Varying a nanobody against an NADH-quinone oxidoreductase

The surface this nanobody covers lies at the N-terminal end of its target, where a strand runs into a helix with several greasy side chains. The target is an NADH-quinone oxidoreductase from Chloroflexota, possibly just one domain of it. Nothing here is measured: the structures are predictions, and every verdict on binding is drawn from them.

Target sequence: MSVVIHSRSLYQVAEFLKNTPGLDFDYLTNLAAVDYLDYFEVVYHLVSLKHNHSLVLKTRCYDRDKPVVPSVVSLWRAADFQEREAYDLMGIVFQGHPNLKRLLLWEGFVGHPLRRDYL

Starting nanobody: QVQLVESGGGLVQTGGSLRLSCAASGRTSSINAMGWFRQAPGKEREFVSSIVFKFDALFYANSVKGRFTISRDNAKNTVYLQMNSLKAEDTAVYYCAALLNPDRLIMREDNVDYWGQGTQVTVSS

Computed backbone of the complex, before any changes:
């Protein structure tokens, strides 16, 4: 099962998926950003071991100049470096991330090399 | 006291497209989610797609991901299922479903409050 949601509702839905009895999505197994040119999409792979079910959560960001989504680090600590990686390589800002700095590239590096419009 | 009426079913060739509509009437202000299930002959009814109105959250079964798109017209209390790249496996009766409880995000057969009568979709090779 997958779910697509606008970034403005991402945190509320993510919190509901984690904390609701019968859902209990306690594990983020992967976080990836994808550039579809018309929008950025952040993909979250969620697992509940208690209920043996999984969900792919997707959020879309249509502003290529100021792409912002809420951070989910407060829900899943595993998101920390993966959000930093997406910021470094794609330029997606994760609002509320405690330490959103470049991970793979040096601080003086200009641009975000995995964007399809990178020069 | 909600009624759901499906339309747009029919016969289509593999690779083709159809658009299903579900119009809700009655106490529609109490609806929190609308969606689609399908039942192929000899199989259990399975979830296809839903939209949760509170968050505009669009849910898809893995079998239809990338091929089907759910959308909503708030003014007409109507939900649409755009079905592209249809396969023989998509042959089924498609049922509209409605969920009233605002605290349920995931629609399941056992938590649906209202069902439509179904519309037949047949995909031929």
């Amino acid at each position: 099962m997958s779910v697509v949601i606008h970034s403005r509702s991402l945190y509320q839905v993510a919190e509901f998926l984690k904390n609701t009895p019968g859902l209990d999505f306690d594990y983020l197994t992967n976080l990836a950003a994808v550039d579809y040119l018309d929008y950025f999409e952040v993909v979250y792979h969620l697992v509940s071991l208690k209920h043996n079910h999984s969900l792919v959560l997707k959020t879309r960001c249509y502003d290529r100049d100021k792409p912002v989504v809420p951070s989910v680090v407060s829900l899943w600590r595993a998101a920390d470096f993966q959000e930093r990686e997406a910021y470094d390589l794609m330029g997606i800002v994760f609002q509320g991330h405690p330490n959103l700095k470049r991970l793979l590239l040096w601080e003086g590096f200009v641009g975000h090399p995995l964007r399809r419009d990178y020069l | 006291q909600v009624q759901l009426v499906e339309s747009g079913g029919g016969l289509v060739q593999t690779g083709g497209s159809l658009r299903l509509s579900c119009a809700a009437s009655g106490r529609t202000s109490s609806i929190n989610a609308m969606g689609w299930f399908r039942q192929a002959p000899g199989k259990e009814r399975e979830f296809v797609s839903s939209i949760v109105f509170k968050f505009d959250a669009l849910f898809y079964a893995n079998s239809v991901k990338g091929r089907f798109t759910i959308s909503r017209d708030n003014a007409k209390n109507t939900v649409y299922l755009q079905m592209n790249s249809l396969k023989a496996e998509d042959t089924a009766v498609y049922y509209c479903a409605a969920l009233l409880n605002p605290d349920r995000l995931i629609m399941r057969e056992d938590n649906v409050d209202y069902w439509g009568q179904g519309t037949q979709v047949t995909v031929s090779s």

Residues are numbered straight along each chain, with no antibody scheme. In the starting model, the nanobody's CDR2 and adjoining framework lie along the target's strand, while CDR2 and CDR3 both reach the helix. Every swap is in the nanobody, and each mutant is built on and compared with the baseline, the best design so far.

The first mutant pairs D56M in CDR2 with L105E in CDR3, and it underperforms badly in silico. In the baseline, D56 forms a salt bridge with the target's R8, and L105 rests against the target's F16. The mutant cannot be placed with confidence. Losing a charge pair and putting a carboxylate beside an aromatic ring could each be costly, but the two are not separated here.

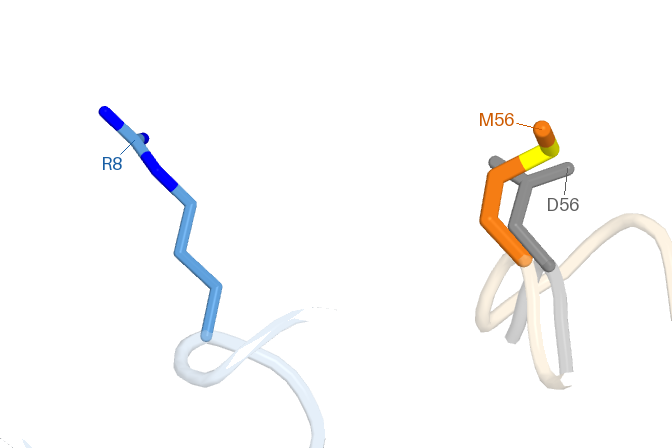
D56M near the target's R8, with the old side chain gray, the new one orange and target residues blue. Only one of the repeated predictions is pictured each time, with dashes for its possible hydrogen bonds; the discussion ignores those that don't recur across predictions.

F55L with F59W, both in CDR2, comes out about level with the baseline. F55 lies across S9, Q12 and V13 of the target's helix; leucine loses V13 but hydrogen-bonds to S9 through its backbone. Tryptophan keeps F59's contacts with the target's M1 and V3 and also reaches the target's own L55. Meanwhile the nanobody's I106 trades target M1 for F16. Gains and losses may cancel, and neither swap is kept.

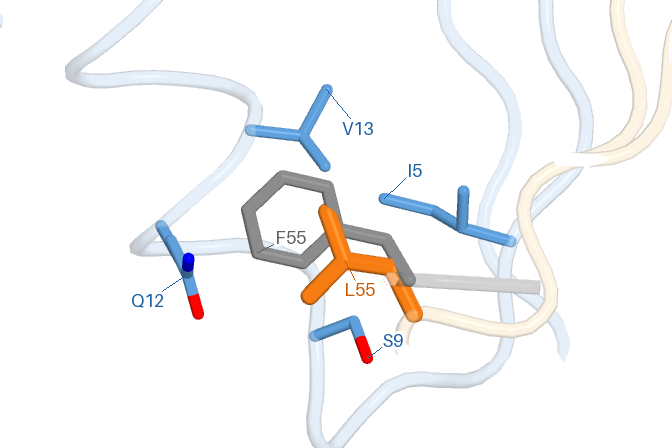
F55L with the target's I5, S9, Q12 and V13.

With F59Y alone, the design falls far behind in silico. Phenylalanine sits against the target's M1 and V3, whereas the tyrosine version yields no reliable pose. The only addition is a hydroxyl, so I suspect this greasy spot offers it no hydrogen-bonding partner.

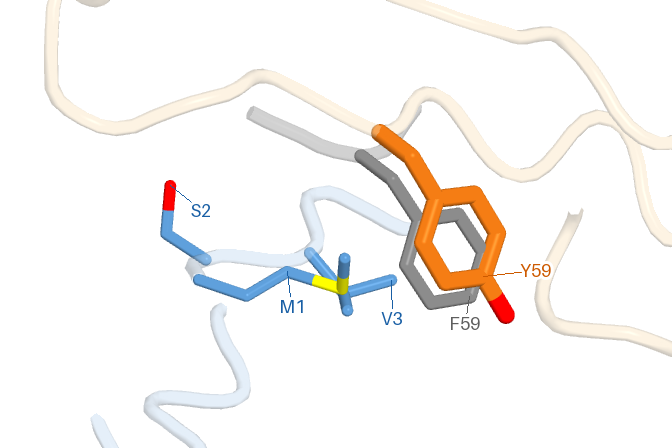
F59Y beside the target's M1, S2 and V3.

L105V also underperforms by a wide margin. Valine still touches the target's F16, but over in CDR2, F55 loses contact with the target's S9. A shorter side chain may change how the whole nanobody sits on the helix.

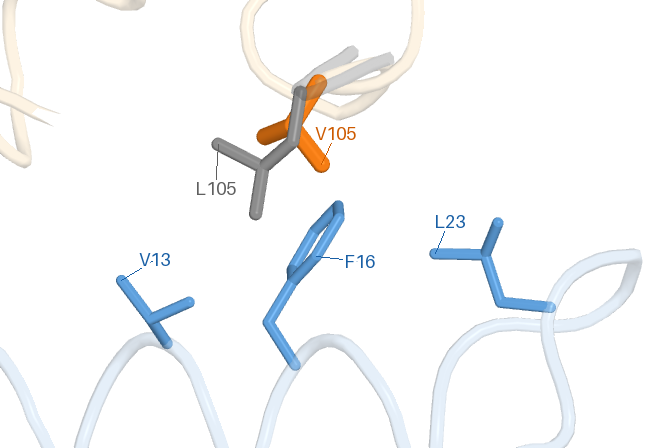
L105V with the target's V13, F16 and L23.

F55Y outperforms the baseline in silico and replaces it. Tyrosine keeps the ring's packing on the target's S9, Q12 and V13, and its backbone now hydrogen-bonds to S9. Leucine made that bond too but gave up V13, so having both may be what counts. No specific partner for the new hydroxyl is apparent.

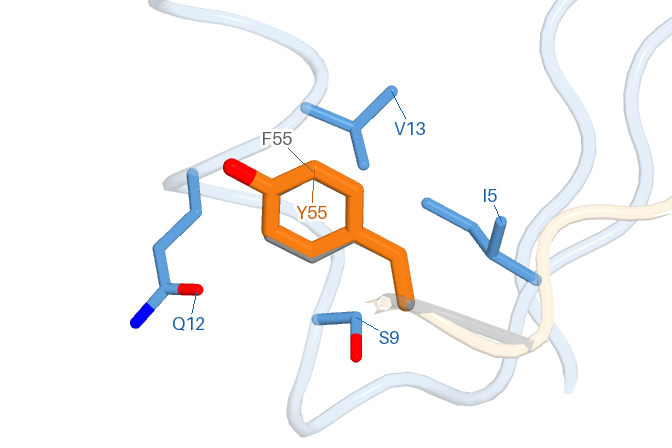
F55Y against the target's I5, S9, Q12 and V13.

On this Y55 baseline, D56Y with D103Y underperforms severely. Position 56 exchanges its salt bridge to the target's R8 for a glancing contact with V4. In CDR3, D103 only grazes the target's F16, and tyrosine does little more, brushing F16 and T20. The lost charge pair is the likelier cause, though neither swap is tested alone.

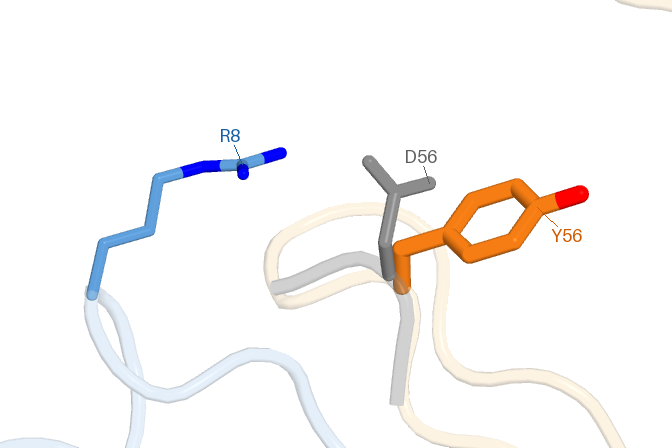
D56Y near the target's R8.

Combining A57I in CDR2 with L105V brings a steep drop in silico. A57 makes light contact with V3, V4 and I5 on the target's strand, and L105 leans on the target's F16; after the swaps, no dependable pose emerges. L105V was already damaging by itself, so this says little about isoleucine.

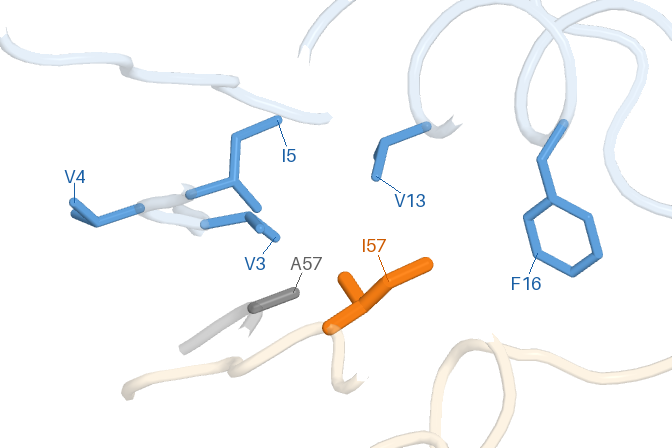
A57I among the target's V3, V4, I5, V13 and F16.

The next mutant, L58F in CDR2 with L105Y, lands far below the baseline. L58 makes a main-chain hydrogen bond with the main chain of the target's V4, and L105 covers the target's F16. The mutant's placement is too uncertain to read contacts from. Either ring could be too bulky for its position.

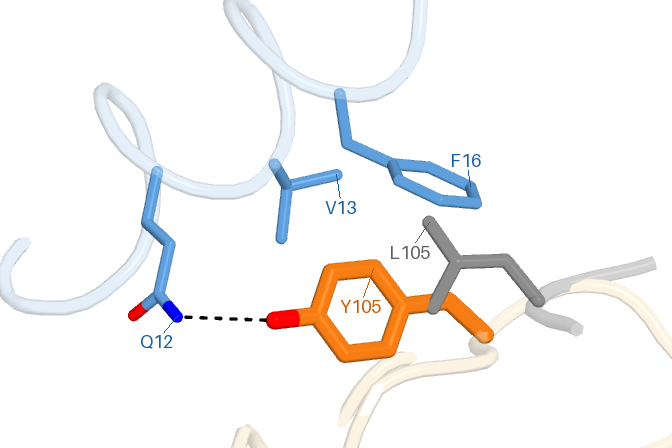
L105Y with the target's Q12, V13 and F16.

D103N leaves the predicted performance essentially unchanged and is not kept. Asparagine skims the target's F16 just as aspartate does, which suggests the charge matters little at this edge of the interface.

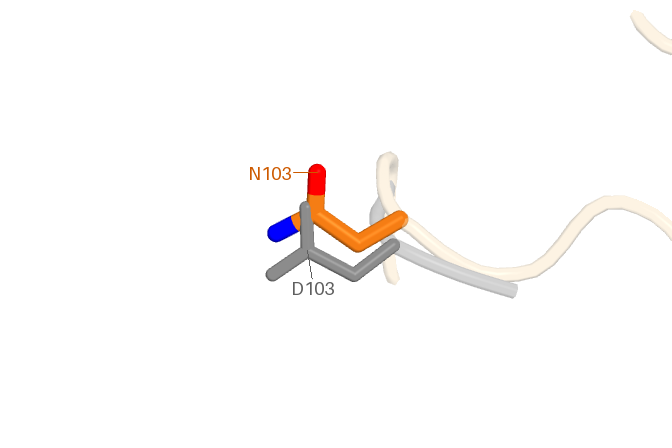
D103N, with no target residue near enough to be drawn.

For L58D, the result is a heavy underperformance in silico. The main-chain bond to the target's V4 survives, so the contacts don't explain it. Possibly a carboxylate is poorly tolerated next to that valine, where pairing the strands could shield it from water.

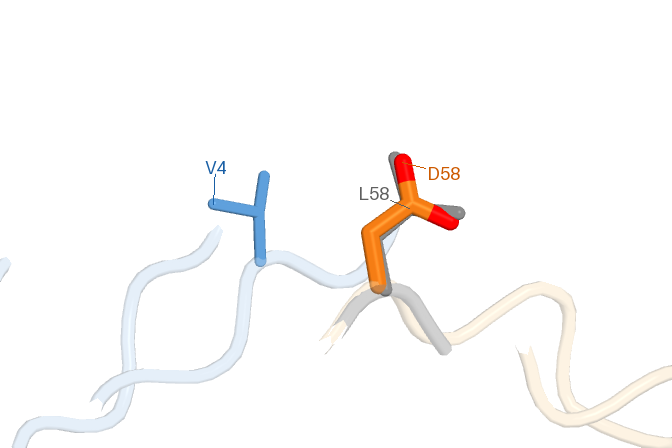
L58D next to the target's V4.

L58V together with F59V likewise trails the baseline by a long way. V58 keeps the main-chain bond and even packs against the target's V4, while V59 still meets the target's M1 and V3. Valine may fill far less of the space that the F59 ring occupies, but that is a guess, and either swap could be responsible.

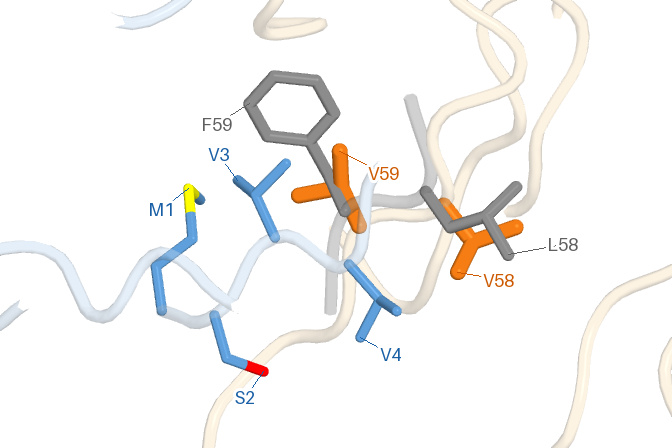
L58V and F59V along the target's M1, S2, V3 and V4.

D56E neither outperforms nor underperforms to any real degree, so aspartate stays. Glutamate preserves the salt bridge to the target's R8, and the flexible arginine apparently accommodates an acid of either length.

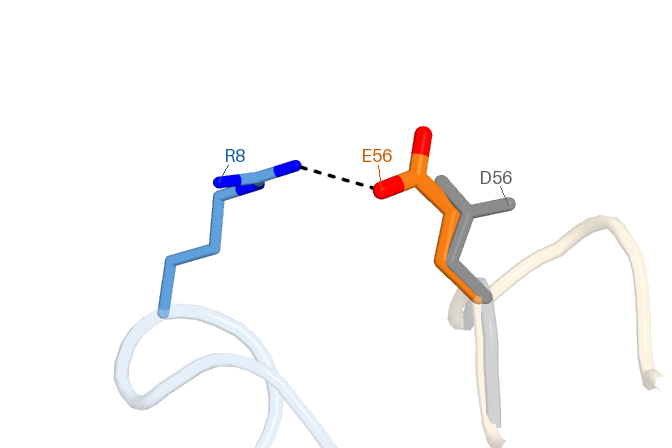
D56E with the target's R8.

Y55M plus D103G underperforms sharply in silico. The baseline has Y55 packed on the target's helix and bonded to S9, with D103 just brushing the target's F16; the mutant has no trustworthy pose. Methionine may cover the helix poorly, or glycine may loosen CDR3, and the pair cannot tell us which.

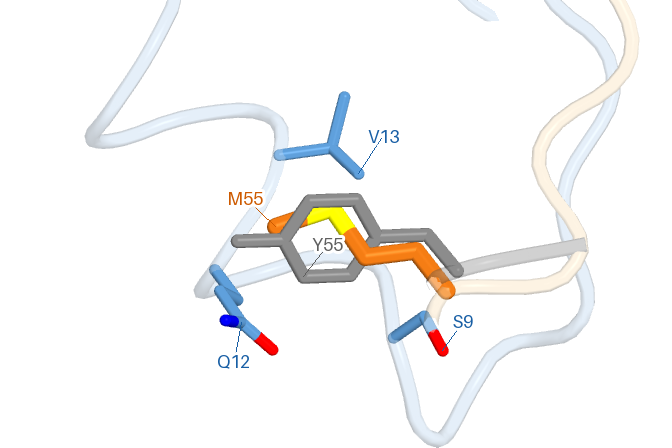
Y55M facing the target's S9, Q12 and V13.

On its own, A57L fares much worse than the baseline. Alanine's light touch on the target's V3, V4 and I5 might look like room to fill, yet with leucine the complex cannot be modelled confidently. The methyl group probably sits where a larger side chain would push the strands apart, which would also fit the A57I mutant.

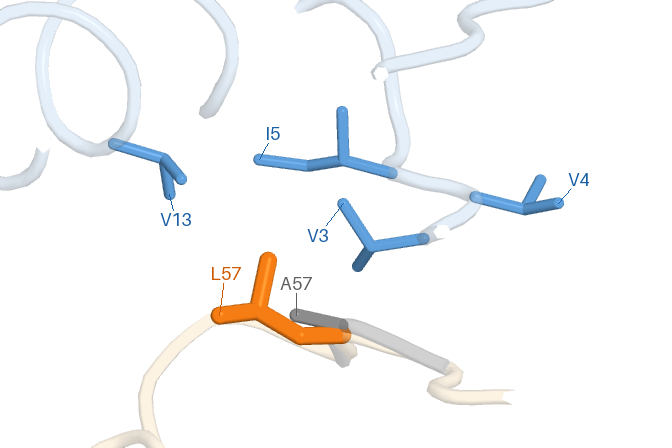
A57L among the target's V3, V4, I5 and V13.

D103N with R104I, both in CDR3, outperforms in silico and becomes the baseline. N103 still only skims the target's F16, and neither arginine nor isoleucine at 104 holds a steady contact with the target. Since D103N alone was neutral, the gain points to R104I, by itself or in concert with N103. The contacts offer no explanation; an effect on the loop's shape is one possibility.

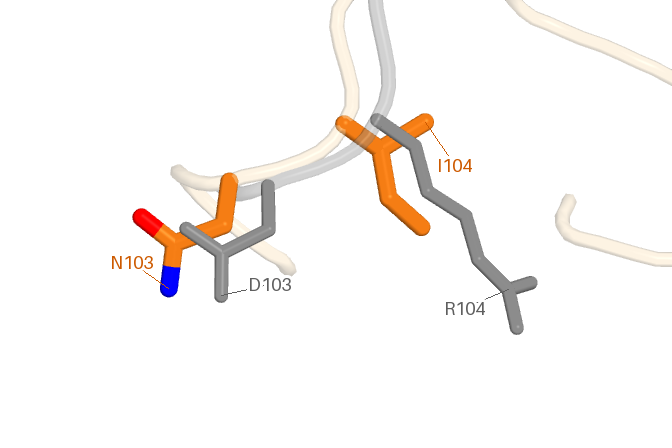
D103N and R104I, with no target residue near enough to be drawn.

Tried on this new baseline, L105V again underperforms by a large margin. Here leucine packs against both F16 and L17 of the target, and valine retains only F16. As before, the shorter side chain seems unable to seat CDR3 fully on the helix.

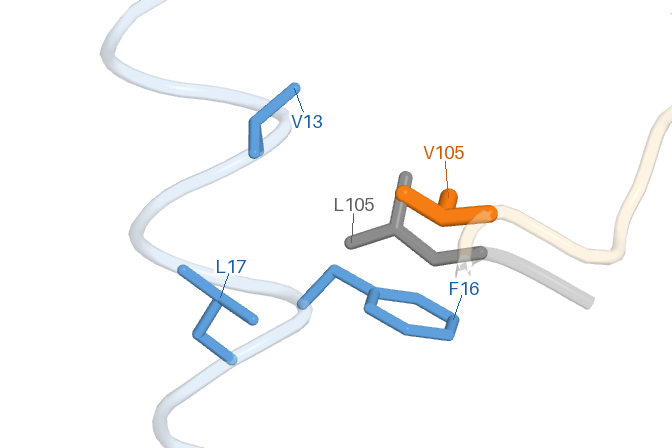
L105V with the target's V13, F16 and L17.

The best design overall carries F55Y, D103N and R104I. It outperforms the starting nanobody in silico, and its interface is predicted with confidence.

Final nanobody: QVQLVESGGGLVQTGGSLRLSCAASGRTSSINAMGWFRQAPGKEREFVSSIVFKYDALFYANSVKGRFTISRDNAKNTVYLQMNSLKAEDTAVYYCAALLNPNILIMREDNVDYWGQGTQVTVSS

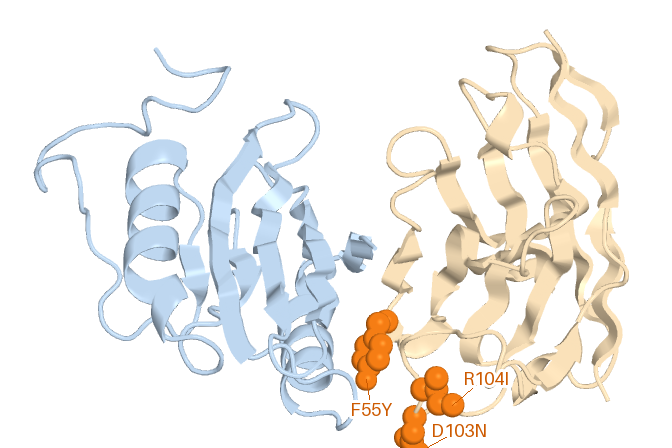
The whole final complex, with the target pale blue, the nanobody pale orange and the side chains that differ from the start as orange spheres.

Along the target's strand, the predictions favor a binder that pairs main chain with main chain, as the nanobody's L58 and Y60 do with target V4 and S2, with its N62 also bonding to the backbone of target M1. They favor a small residue at binder position 57, leucine at 58, and a hydrophobic ring at 59 over the target's M1 and V3: phenylalanine, or perhaps tryptophan. The nanobody's F47 and I106 also cover target M1, and I106 reaches target L23, though neither is varied here.

On the helix, the predictions favor tyrosine at binder position 55 across the target's S9, Q12 and V13, an acid at 56 for the target's R8, and leucine at 105 against the target's F16 and L17. At the edge of the site, asparagine at 103 with isoleucine at 104 is preferred. They argue against extra bulk at 57, aspartate at 58, tyrosine at 59 and valine at 105 and, less firmly, against giving up the negative charge at 56.